Edits to a minibinder against ribosome-binding factor A

Our target is ribosome-binding factor A from Pseudomonadota.

Target sequence: MSKNRPPSQRQLKAGELIRRALSEILAKENIRDPDLQGVSVTISEVRASPDLKHAIVYAAPLGGGDAEKTVKALQRCGSFLRGRLGKEMEMKSTPRLKFVADTSFDTAEDMQRLLNQPQVKQDLGKEY

Starting binder, 90 residues: MKKFEELFEEAVNGENPRKANIELIKLLSDFLEYKKRKGKISEKEQKWLNVLRLFRERPQVFEPLPRRVQRKFFYQLEHQIGKEVEKWQQ

Structure prediction before any mutation:
């Protein structure tokens, strides 16, 4: 019925391994895409599909910048990044990568707004 | 005691980051409080200090945040003041 099952331990472990590997690849590789040059990209989460054939990669440019432009550039480099990921992780089958902008916050004011949202306040309890 | 790089690695990549998160928040707070006492804190840094004070005083505000949000928070601070914190710990 519902397709929103919690991820398995296998999915969680795969996501973490992919996140760490992608973070290292992006930090060490000289990617020539002009929209990634001079951009410090961070990978905050990777969610692997149940069959591990796909992964959603949450990415953001640090220091401000156009998150959509950054994600589009990462997606253009998707085949290169997938190839390096496969080599780094020695996987039989490397997941296809979909890059999504992490728009949760960029500044301290954004963080304070996040913490004041009704959903977040409810999750943290009342002002007690 | 623990260096910024070690705490950051444990907070961002560790399997059990809870203690490292608390210690890293404390370290970042201590550094910005130091900058404030020296009259060198920027307006932007003051706003981050306000958030760090909240997380330090009320860990229950930080702990339930998604791991993605927790990581991004530390990445932002590492980007902005990480080198200064490391130098300050010398």
């Amino acid at each position: 019925m519902s397709k929103n099952r919690p991820p398995s331990q296998r999915q969680l472990k795969a996501g973490e391994l992919i996140r760490r590997a992608l973070s290292e690849i992006l930090a060490k590789e000289n990617i020539r895409d002009p929209d990634l040059q001079g951009v410090s990209v961070t990978i905050s989460e990777v969610r692997a599909s149940p069959d591990l054939k796909h992964a959603i990669v949450y990415a953001a440019p640090l220091g401000g910048g156009d998150a959509e432009k950054t994600v589009k550039a990462l997606q253009r480099c998707g085949s290169f990044l997938r190839g390096r990921l496969g080599k780094e992780m020695e996987m039989k089958s490397t997941p296809r990568l979909k890059f999504v902008a992490d728009t949760s916050f960029d500044t301290a004011e954004d963080m304070q707004r996040l913490l004041n949202q009704p959903q977040v306040k409810q999750d943290l309890g009342k002002e007690y | 005691m623990k260096k910024f790089e070690e705490l950051f690695e444990e907070a961002v990549n560790g399997e059990n980051p809870r203690k490292a998160n608390i210690e890293l928040i404390k370290l970042l707070s201590d550094f910005l409080e130091y900058k404030k006492r020296k009259g060198k804190i920027s307006e932007k840094e003051q706003k981050w200090l306000n958030v760090l004070r909240l997380f330090r005083e009320r860990p229950q505000v930080f702990e339930p945040l998604p791991r993605r949000v927790q990581r991004k928070f530390f990445y932002q601070l590492e980007h902005q003041i990480g080198k200064e914190v490391e130098k300050w710990q010398q």

Every structure and every effect on binding here is computed from a model of the interface, and none is measured.

We begin by swapping Val51 to Ile and Arg68 to Val, which is predicted to leave a far weaker binder. In the starting design, Val51 on helix 3 rests against the target's Ala108, Met111 and Gln112. Arg68 on helix 5 lies across the target's Ser44 and Tyr58 and forms salt bridges with Glu45 and Asp102. Valine has neither that reach nor that charge, a plausible cause, but the variant has no reliable placement on the target to inspect.

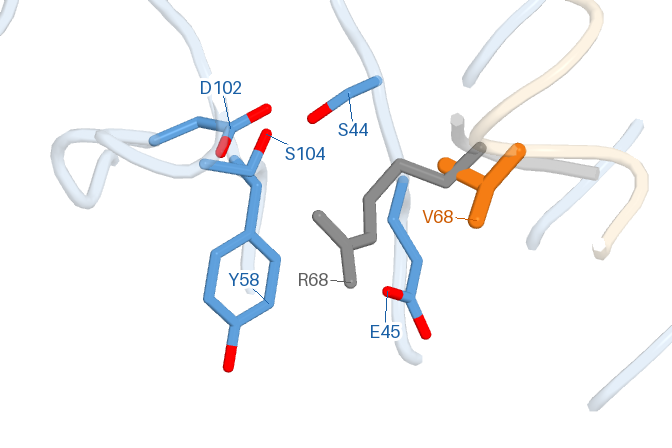
Arg68 to Val near the target's Ser44, Glu45, Tyr58 and Asp102, with the old side chain gray, the new one orange and target residues blue. Throughout, dashed lines are the polar contacts of just the one model drawn; the text follows the consensus of the predictions, so the two can differ.

Predicted binding after Lys47 to Leu and Arg68 to Gln is much weaker, again without a trustworthy complex. Lys47, on helix 3, normally pairs with the target's Glu109. Both replacements are neutral, so the binder gives up salt bridges at separate sites, and we cannot divide the blame. The starting design remains the current lead.

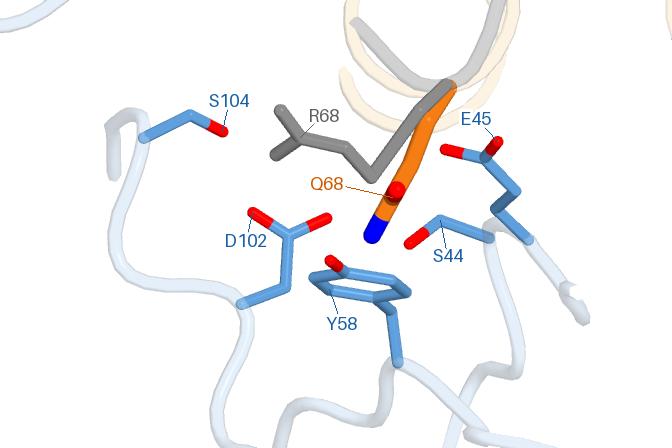
Arg68 to Gln, laid onto the earlier design's pose, near the target's Glu45, Tyr58 and Asp102.

With Tyr75 to Phe and His79 to Tyr, both on helix 5, the modelled complex binds more tightly than the current lead. Phe75 keeps the tyrosine's contacts with the target's Thr42 and Leu62. His79 meets only the target's Leu62, whereas the longer Tyr79 also covers Ser40 and Gly63. That broader coverage may explain the gain, though neither edit is tested alone. We carry both forward.

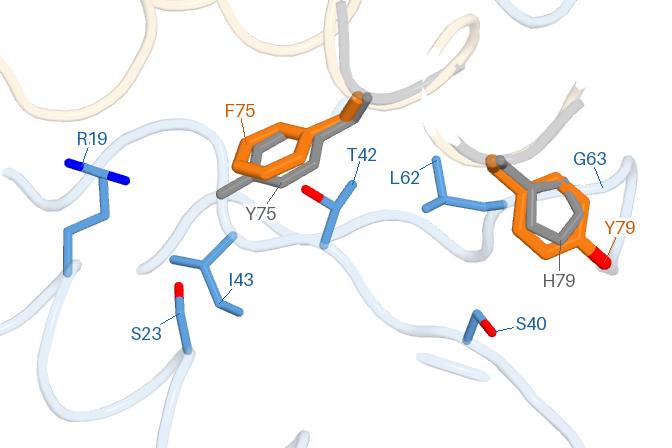
Tyr75 to Phe and His79 to Tyr beside the target's Ser40, Thr42, Leu62 and Gly63.

After Asn13 to Asp and Arg68 to Trp, computed binding is far worse than that of the current lead, and the model cannot settle the binder in place. Asn13, on helix 1, hydrogen-bonds to the target's Arg19 and leans on Arg20. An aspartate might seem suited to those arginines, but any benefit is hidden here, perhaps because tryptophan cannot replace the salt bridges of the binder's Arg68.

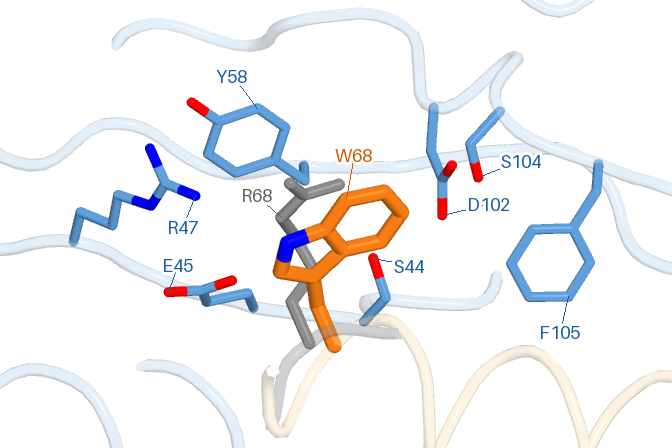
Arg68 to Trp among the target's Ser44, Glu45, Arg47, Tyr58 and Asp102.

For Phe75 to Tyr and Gln76 to Ile, predicted affinity improves over the current lead. The restored tyrosine touches the same target residues, Thr42 and Leu62. Gln76 trades its contact with the target's Leu62 and its hydrogen bond to the Asp106 backbone for isoleucine packing against Phe105 and Asp106. The binder's Phe73 now reaches that Phe105 too. Better nonpolar enclosure of the target's ring is a reasonable inference, and we keep both edits.

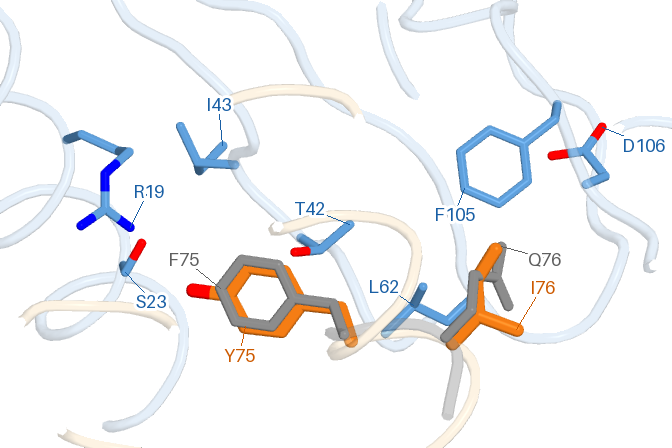
Phe75 to Tyr and Gln76 to Ile near the target's Thr42, Leu62, Phe105 and Asp106.

Swapping Val69 to Ile and Lys72 to Met, both on helix 5, is expected to leave a weaker binder. Ile69 keeps the target's Phe105 and adds Leu114. Met72 still packs against the target's Asp102 and Phe105 and adds Ser44 and Ala60, while the binder's Leu54 and Val61 pick up Tyr128. But the lysine's salt bridges to the target's Asp102 and Asp106 disappear, along with its hydrogen bonds to the backbone. Extra packing apparently does not repay that loss.

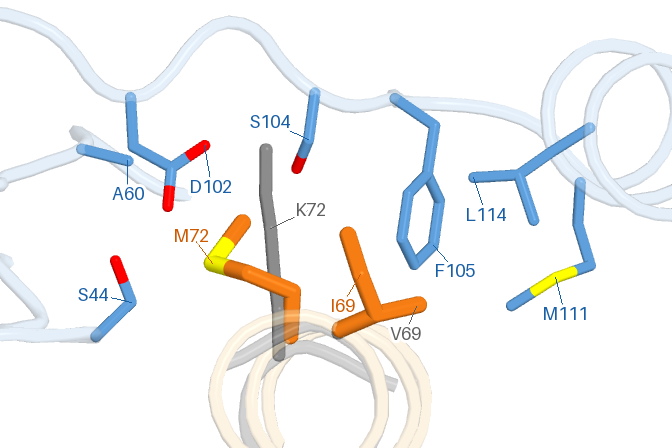
Val69 to Ile and Lys72 to Met near the target's Ala60, Asp102, Phe105 and Leu114.

Modelled binding after Leu54 to Met and Arg68 to His is weaker. On helix 3, Leu54 only grazes the target's Leu115, while methionine settles against it and Tyr128. His68 keeps the target's Ser44 and Glu45 but loses Tyr58, Asp102 and the salt bridges. Here we can see a complex, and it suggests that a shorter, largely neutral side chain leaves this acidic patch poorly served.

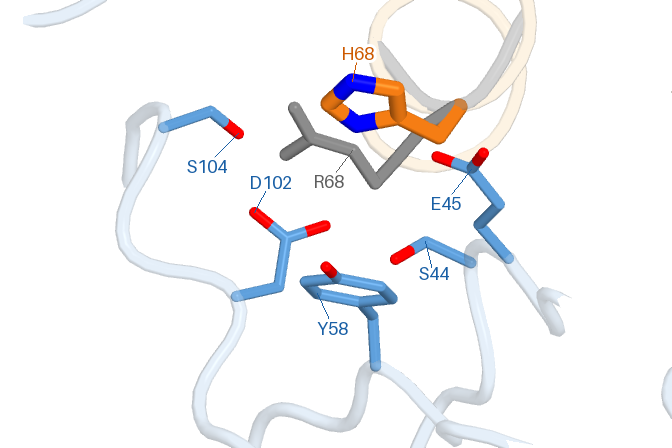
Arg68 to His beside the target's Ser44, Glu45, Tyr58 and Asp102.

The variant with Arg68 to Leu and Arg71 to Met is predicted to bind far less tightly than the current lead, with no dependable docking. Arg71, also on helix 5, forms a salt bridge with the target's Glu16, despite lying against the like-charged Arg19. Methionine would relieve that repulsion, but together these edits remove the binder's partners for the target's Glu16 and Glu45.

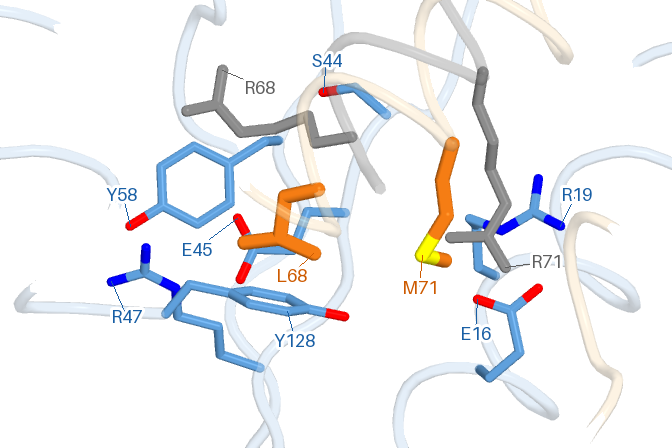
Arg68 to Leu and Arg71 to Met near the target's Glu16, Arg19, Glu45 and Tyr58.

Binding after Val12 to Trp and Phe73 to Tyr is computed to be much worse than that of the current lead. Val12, on helix 1, meets the target's Arg19 through a backbone hydrogen bond, which a larger side chain would not obviously improve. Phe73 sits against the target's Phe105 and Met111, where a hydroxyl could be awkward to bury. Crowding or polarity might be responsible, but the complex is too uncertain to tell.

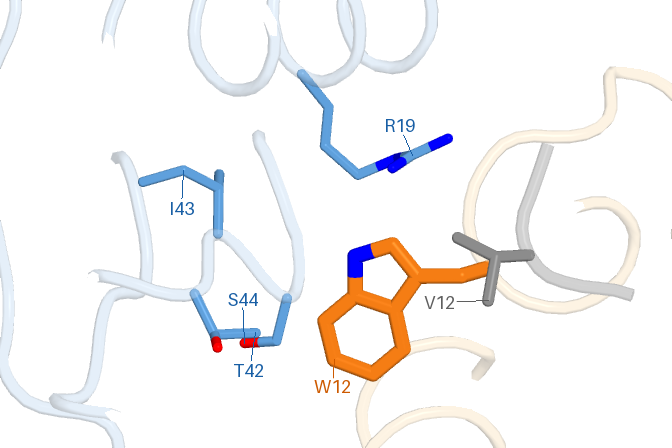
Val12 to Trp near the target's Arg19, Thr42, Ile43 and Ser44.

For Lys47 to Tyr and Tyr75 to Phe, predicted affinity falls far below the current lead. Tyr47 still touches the target's Glu109 but cannot form the salt bridge. Phe75 keeps the target's Thr42 and Leu62, while the binder's Phe73 slips off Phe105. Because Phe75 appeared in an earlier improvement, suspicion falls on the lost lysine, although the surrounding sequence now differs.

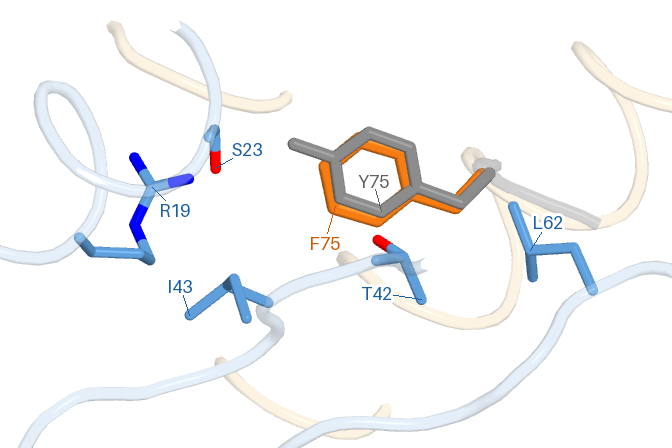
Tyr75 to Phe beside the target's Arg19, Ser23, Thr42 and Leu62.

Swapping Arg71 to Lys and Tyr79 to Lys is predicted to give a far weaker binder, whose position the model leaves unresolved. Lys71 preserves the charge facing the target's Glu16, though with shorter reach and different hydrogen-bonding geometry. Lys79 puts a flexible, charged chain where a ring covers the target's Ser40, Leu62 and Gly63. Either could matter.

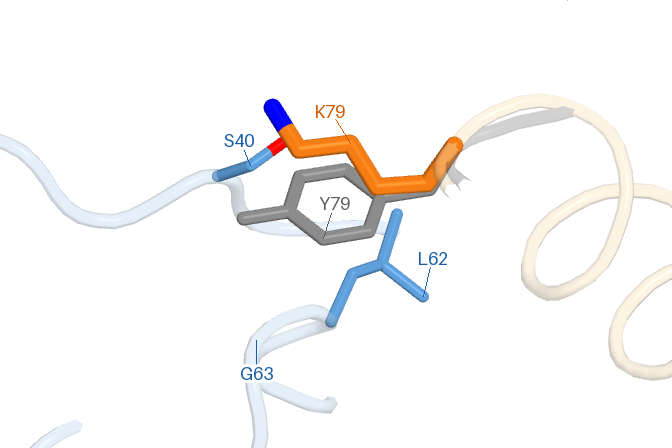
Tyr79 to Lys, laid onto the earlier design's pose, near the target's Ser40, Leu62 and Gly63.

Computed binding after Pro64 to Ala and Leu65 to Gln is about the same. Pro64, on helix 4, just brushes the target's Leu124, and alanine makes no lasting contact. In the following loop, Gln65 meets the target's Leu115 as leucine does, although the binder's Val61 loses touch with it. This edge seems tolerant, but we keep the current lead.

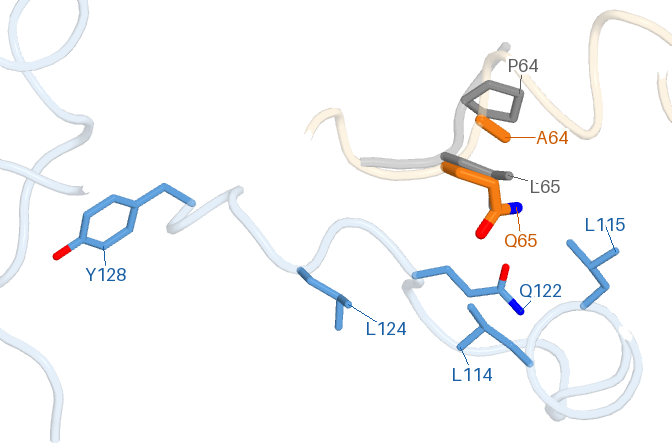
Pro64 to Ala and Leu65 to Gln near the target's Leu114, Leu115 and Leu124.

With Arg68 to Thr and Phe73 to Asn, the complex is expected to bind far less tightly than the current lead, and no convincing arrangement emerges. Both replacements are small and polar. Threonine cannot offer a charge to the target's Glu45 and Asp102, and asparagine is a poor match for its nonpolar Phe105 and Met111.

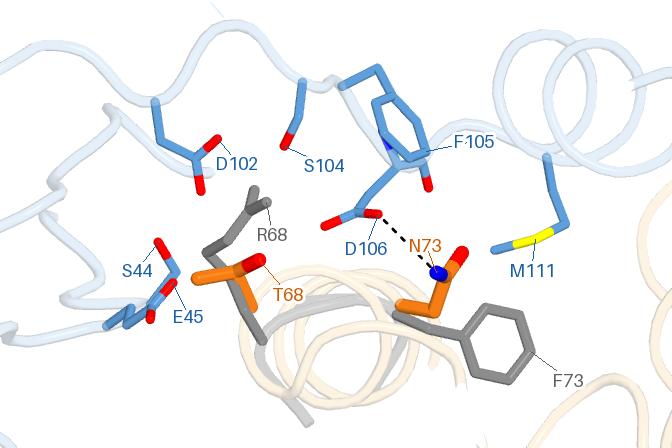
Arg68 to Thr and Phe73 to Asn near the target's Glu45, Asp102, Phe105 and Met111.

After Val51 to Thr and Tyr79 to Leu, modelled binding is far worse than that of the current lead. Threonine is about valine's size but polar, and it scarcely meets the target's Ala108 and Met111 while losing Gln112. Leu79 retains the target's Leu62 but leaves Ser40 and Gly63 uncovered. Packing thins at separate sites, and both may contribute.

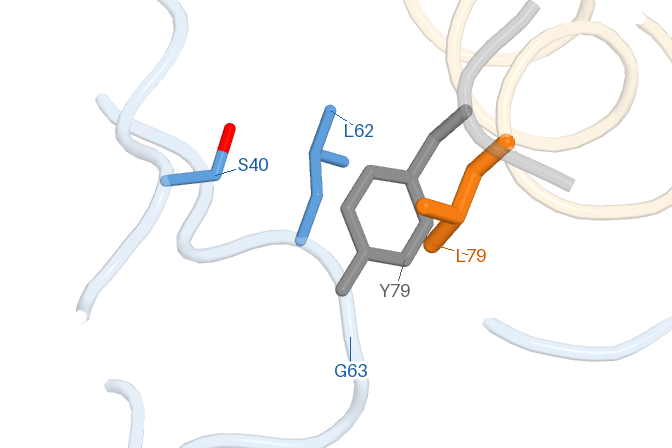
Tyr79 to Leu beside the target's Ser40, Leu62 and Gly63.

For Val51 to His and Leu54 to Ala, predicted affinity is greatly diminished, with no credible bound structure. Histidine brings a larger, polar ring to the target's Ala108 and Met111, while alanine trims a side chain that hardly reaches its Leu115. A poor fit at binder position 51 seems the likelier cause, though Leu54 may also support the binder's own fold.

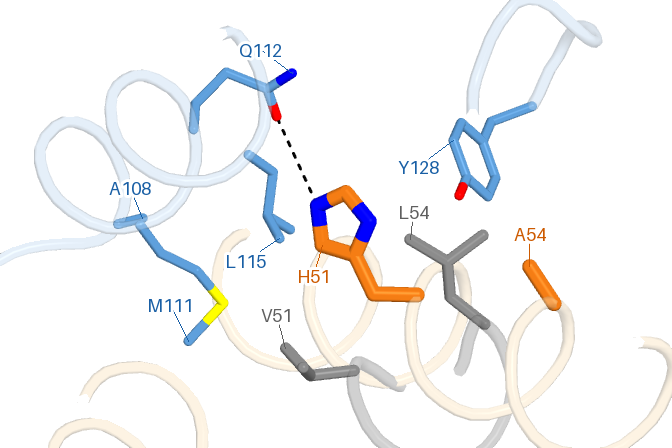
Val51 to His and Leu54 to Ala near the target's Ala108, Met111, Gln112 and Leu115.

Swapping Pro64 to Arg and Glu78 to Arg is predicted to leave a stronger binder. Where proline only skims the target's Leu124, Arg64 lies along Asp123 and Leu124 and hydrogen-bonds to the Asp123 backbone. The binder's Leu65 also gains the target's Met111. Position 78, on helix 5, has no stable target contact before or after. The contacts point to Arg64, though the charge reversal could act at a distance. Both edits enter the current lead.

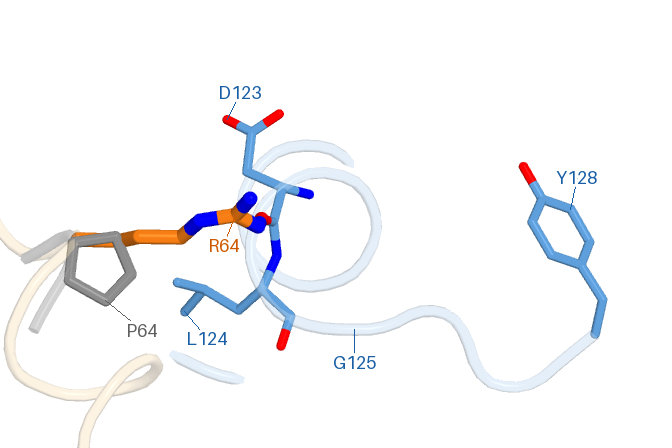
Pro64 to Arg near the target's Asp123, Leu124, Gly125 and Tyr128.

Predicted binding after Arg58 to His and Lys72 to Arg is weaker. In a binder loop, His58 gains the target's Leu124 and a hydrogen bond to Tyr128, where arginine has no consistent contact. Arg72 keeps the target's Phe105 and Asp106 but loses Asp102 entirely. Elsewhere, the binder's Arg64 gains a salt bridge and Arg71 a hydrogen bond, while Tyr79 leaves the target's Ser40. As with methionine at 72, the missing salt bridge to Asp102 may outweigh the additions.

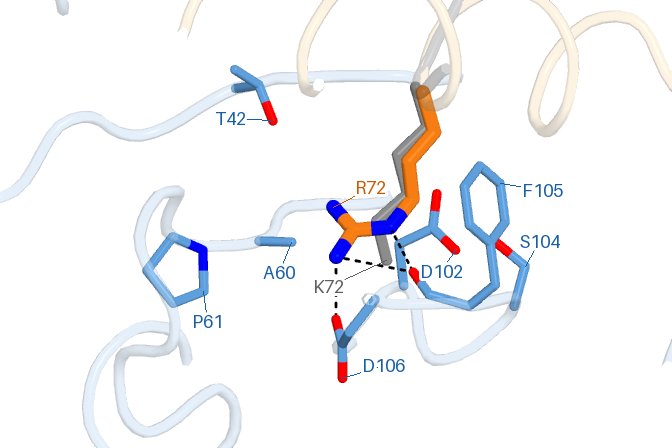
Lys72 to Arg near the target's Asp102, Phe105 and Asp106.

The variant with Arg68 to Tyr and Tyr75 to Met is computed to bind far less tightly than the current lead, and its placement is uncertain. Tyr68 offers a ring to the target's Tyr58 but no charge for Glu45 or Asp102, while Met75 removes the ring resting on the target's Thr42. The missing arginine is again a plausible culprit.

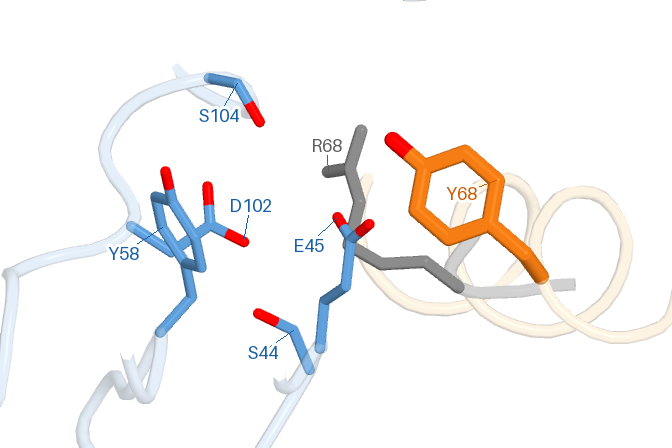
Arg68 to Tyr among the target's Ser44, Glu45, Tyr58 and Asp102.

The best design overall carries Pro64 to Arg, Gln76 to Ile, Glu78 to Arg and His79 to Tyr. It is predicted to bind far better than the start, with a confidently modelled interface.

Final binder: MKKFEELFEEAVNGENPRKANIELIKLLSDFLEYKKRKGKISEKEQKWLNVLRLFRERPQVFERLPRRVQRKFFYILRYQIGKEVEKWQQ

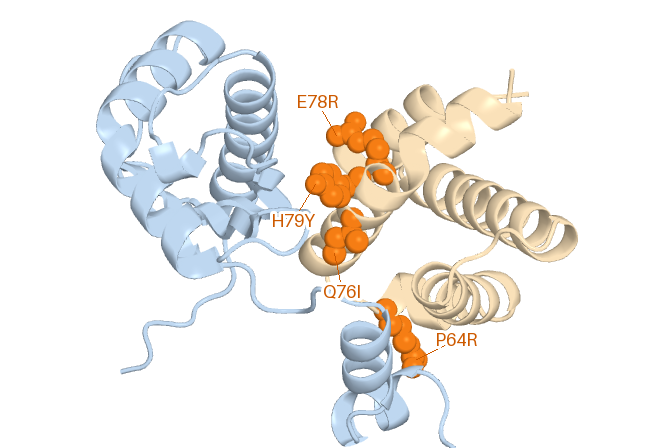
The whole final complex, with the target pale blue, the binder pale orange and side chains that differ from the start as orange spheres.

So what does this target want? Edits always come in pairs, so each lesson is an inference. The predictions favor positive charges placed precisely against its acidic residues: the binder's Arg68 at Glu45 and Asp102, Lys72 at Asp102 and Asp106, Arg71 at Glu16, and Lys47 at Glu109. Every variant replacing one of them fares worse, even with arginine and lysine exchanged, and the pattern is most repeated at Arg68.

They also favor nonpolar cover for the target's Phe105, Ala108 and Met111, supplied by the binder's Val51, Phe73 and Ile76 alongside the unedited Trp48 and Phe55. Toward the edges, they favor an aromatic ring at binder position 75 over the target's Thr42, tyrosine at 79 over Ser40, Leu62 and Gly63, and arginine at 64 reaching Asp123. They argue against making binder positions 51 and 73 more polar, giving up the ring at 79, and trading a salt bridge for extra packing.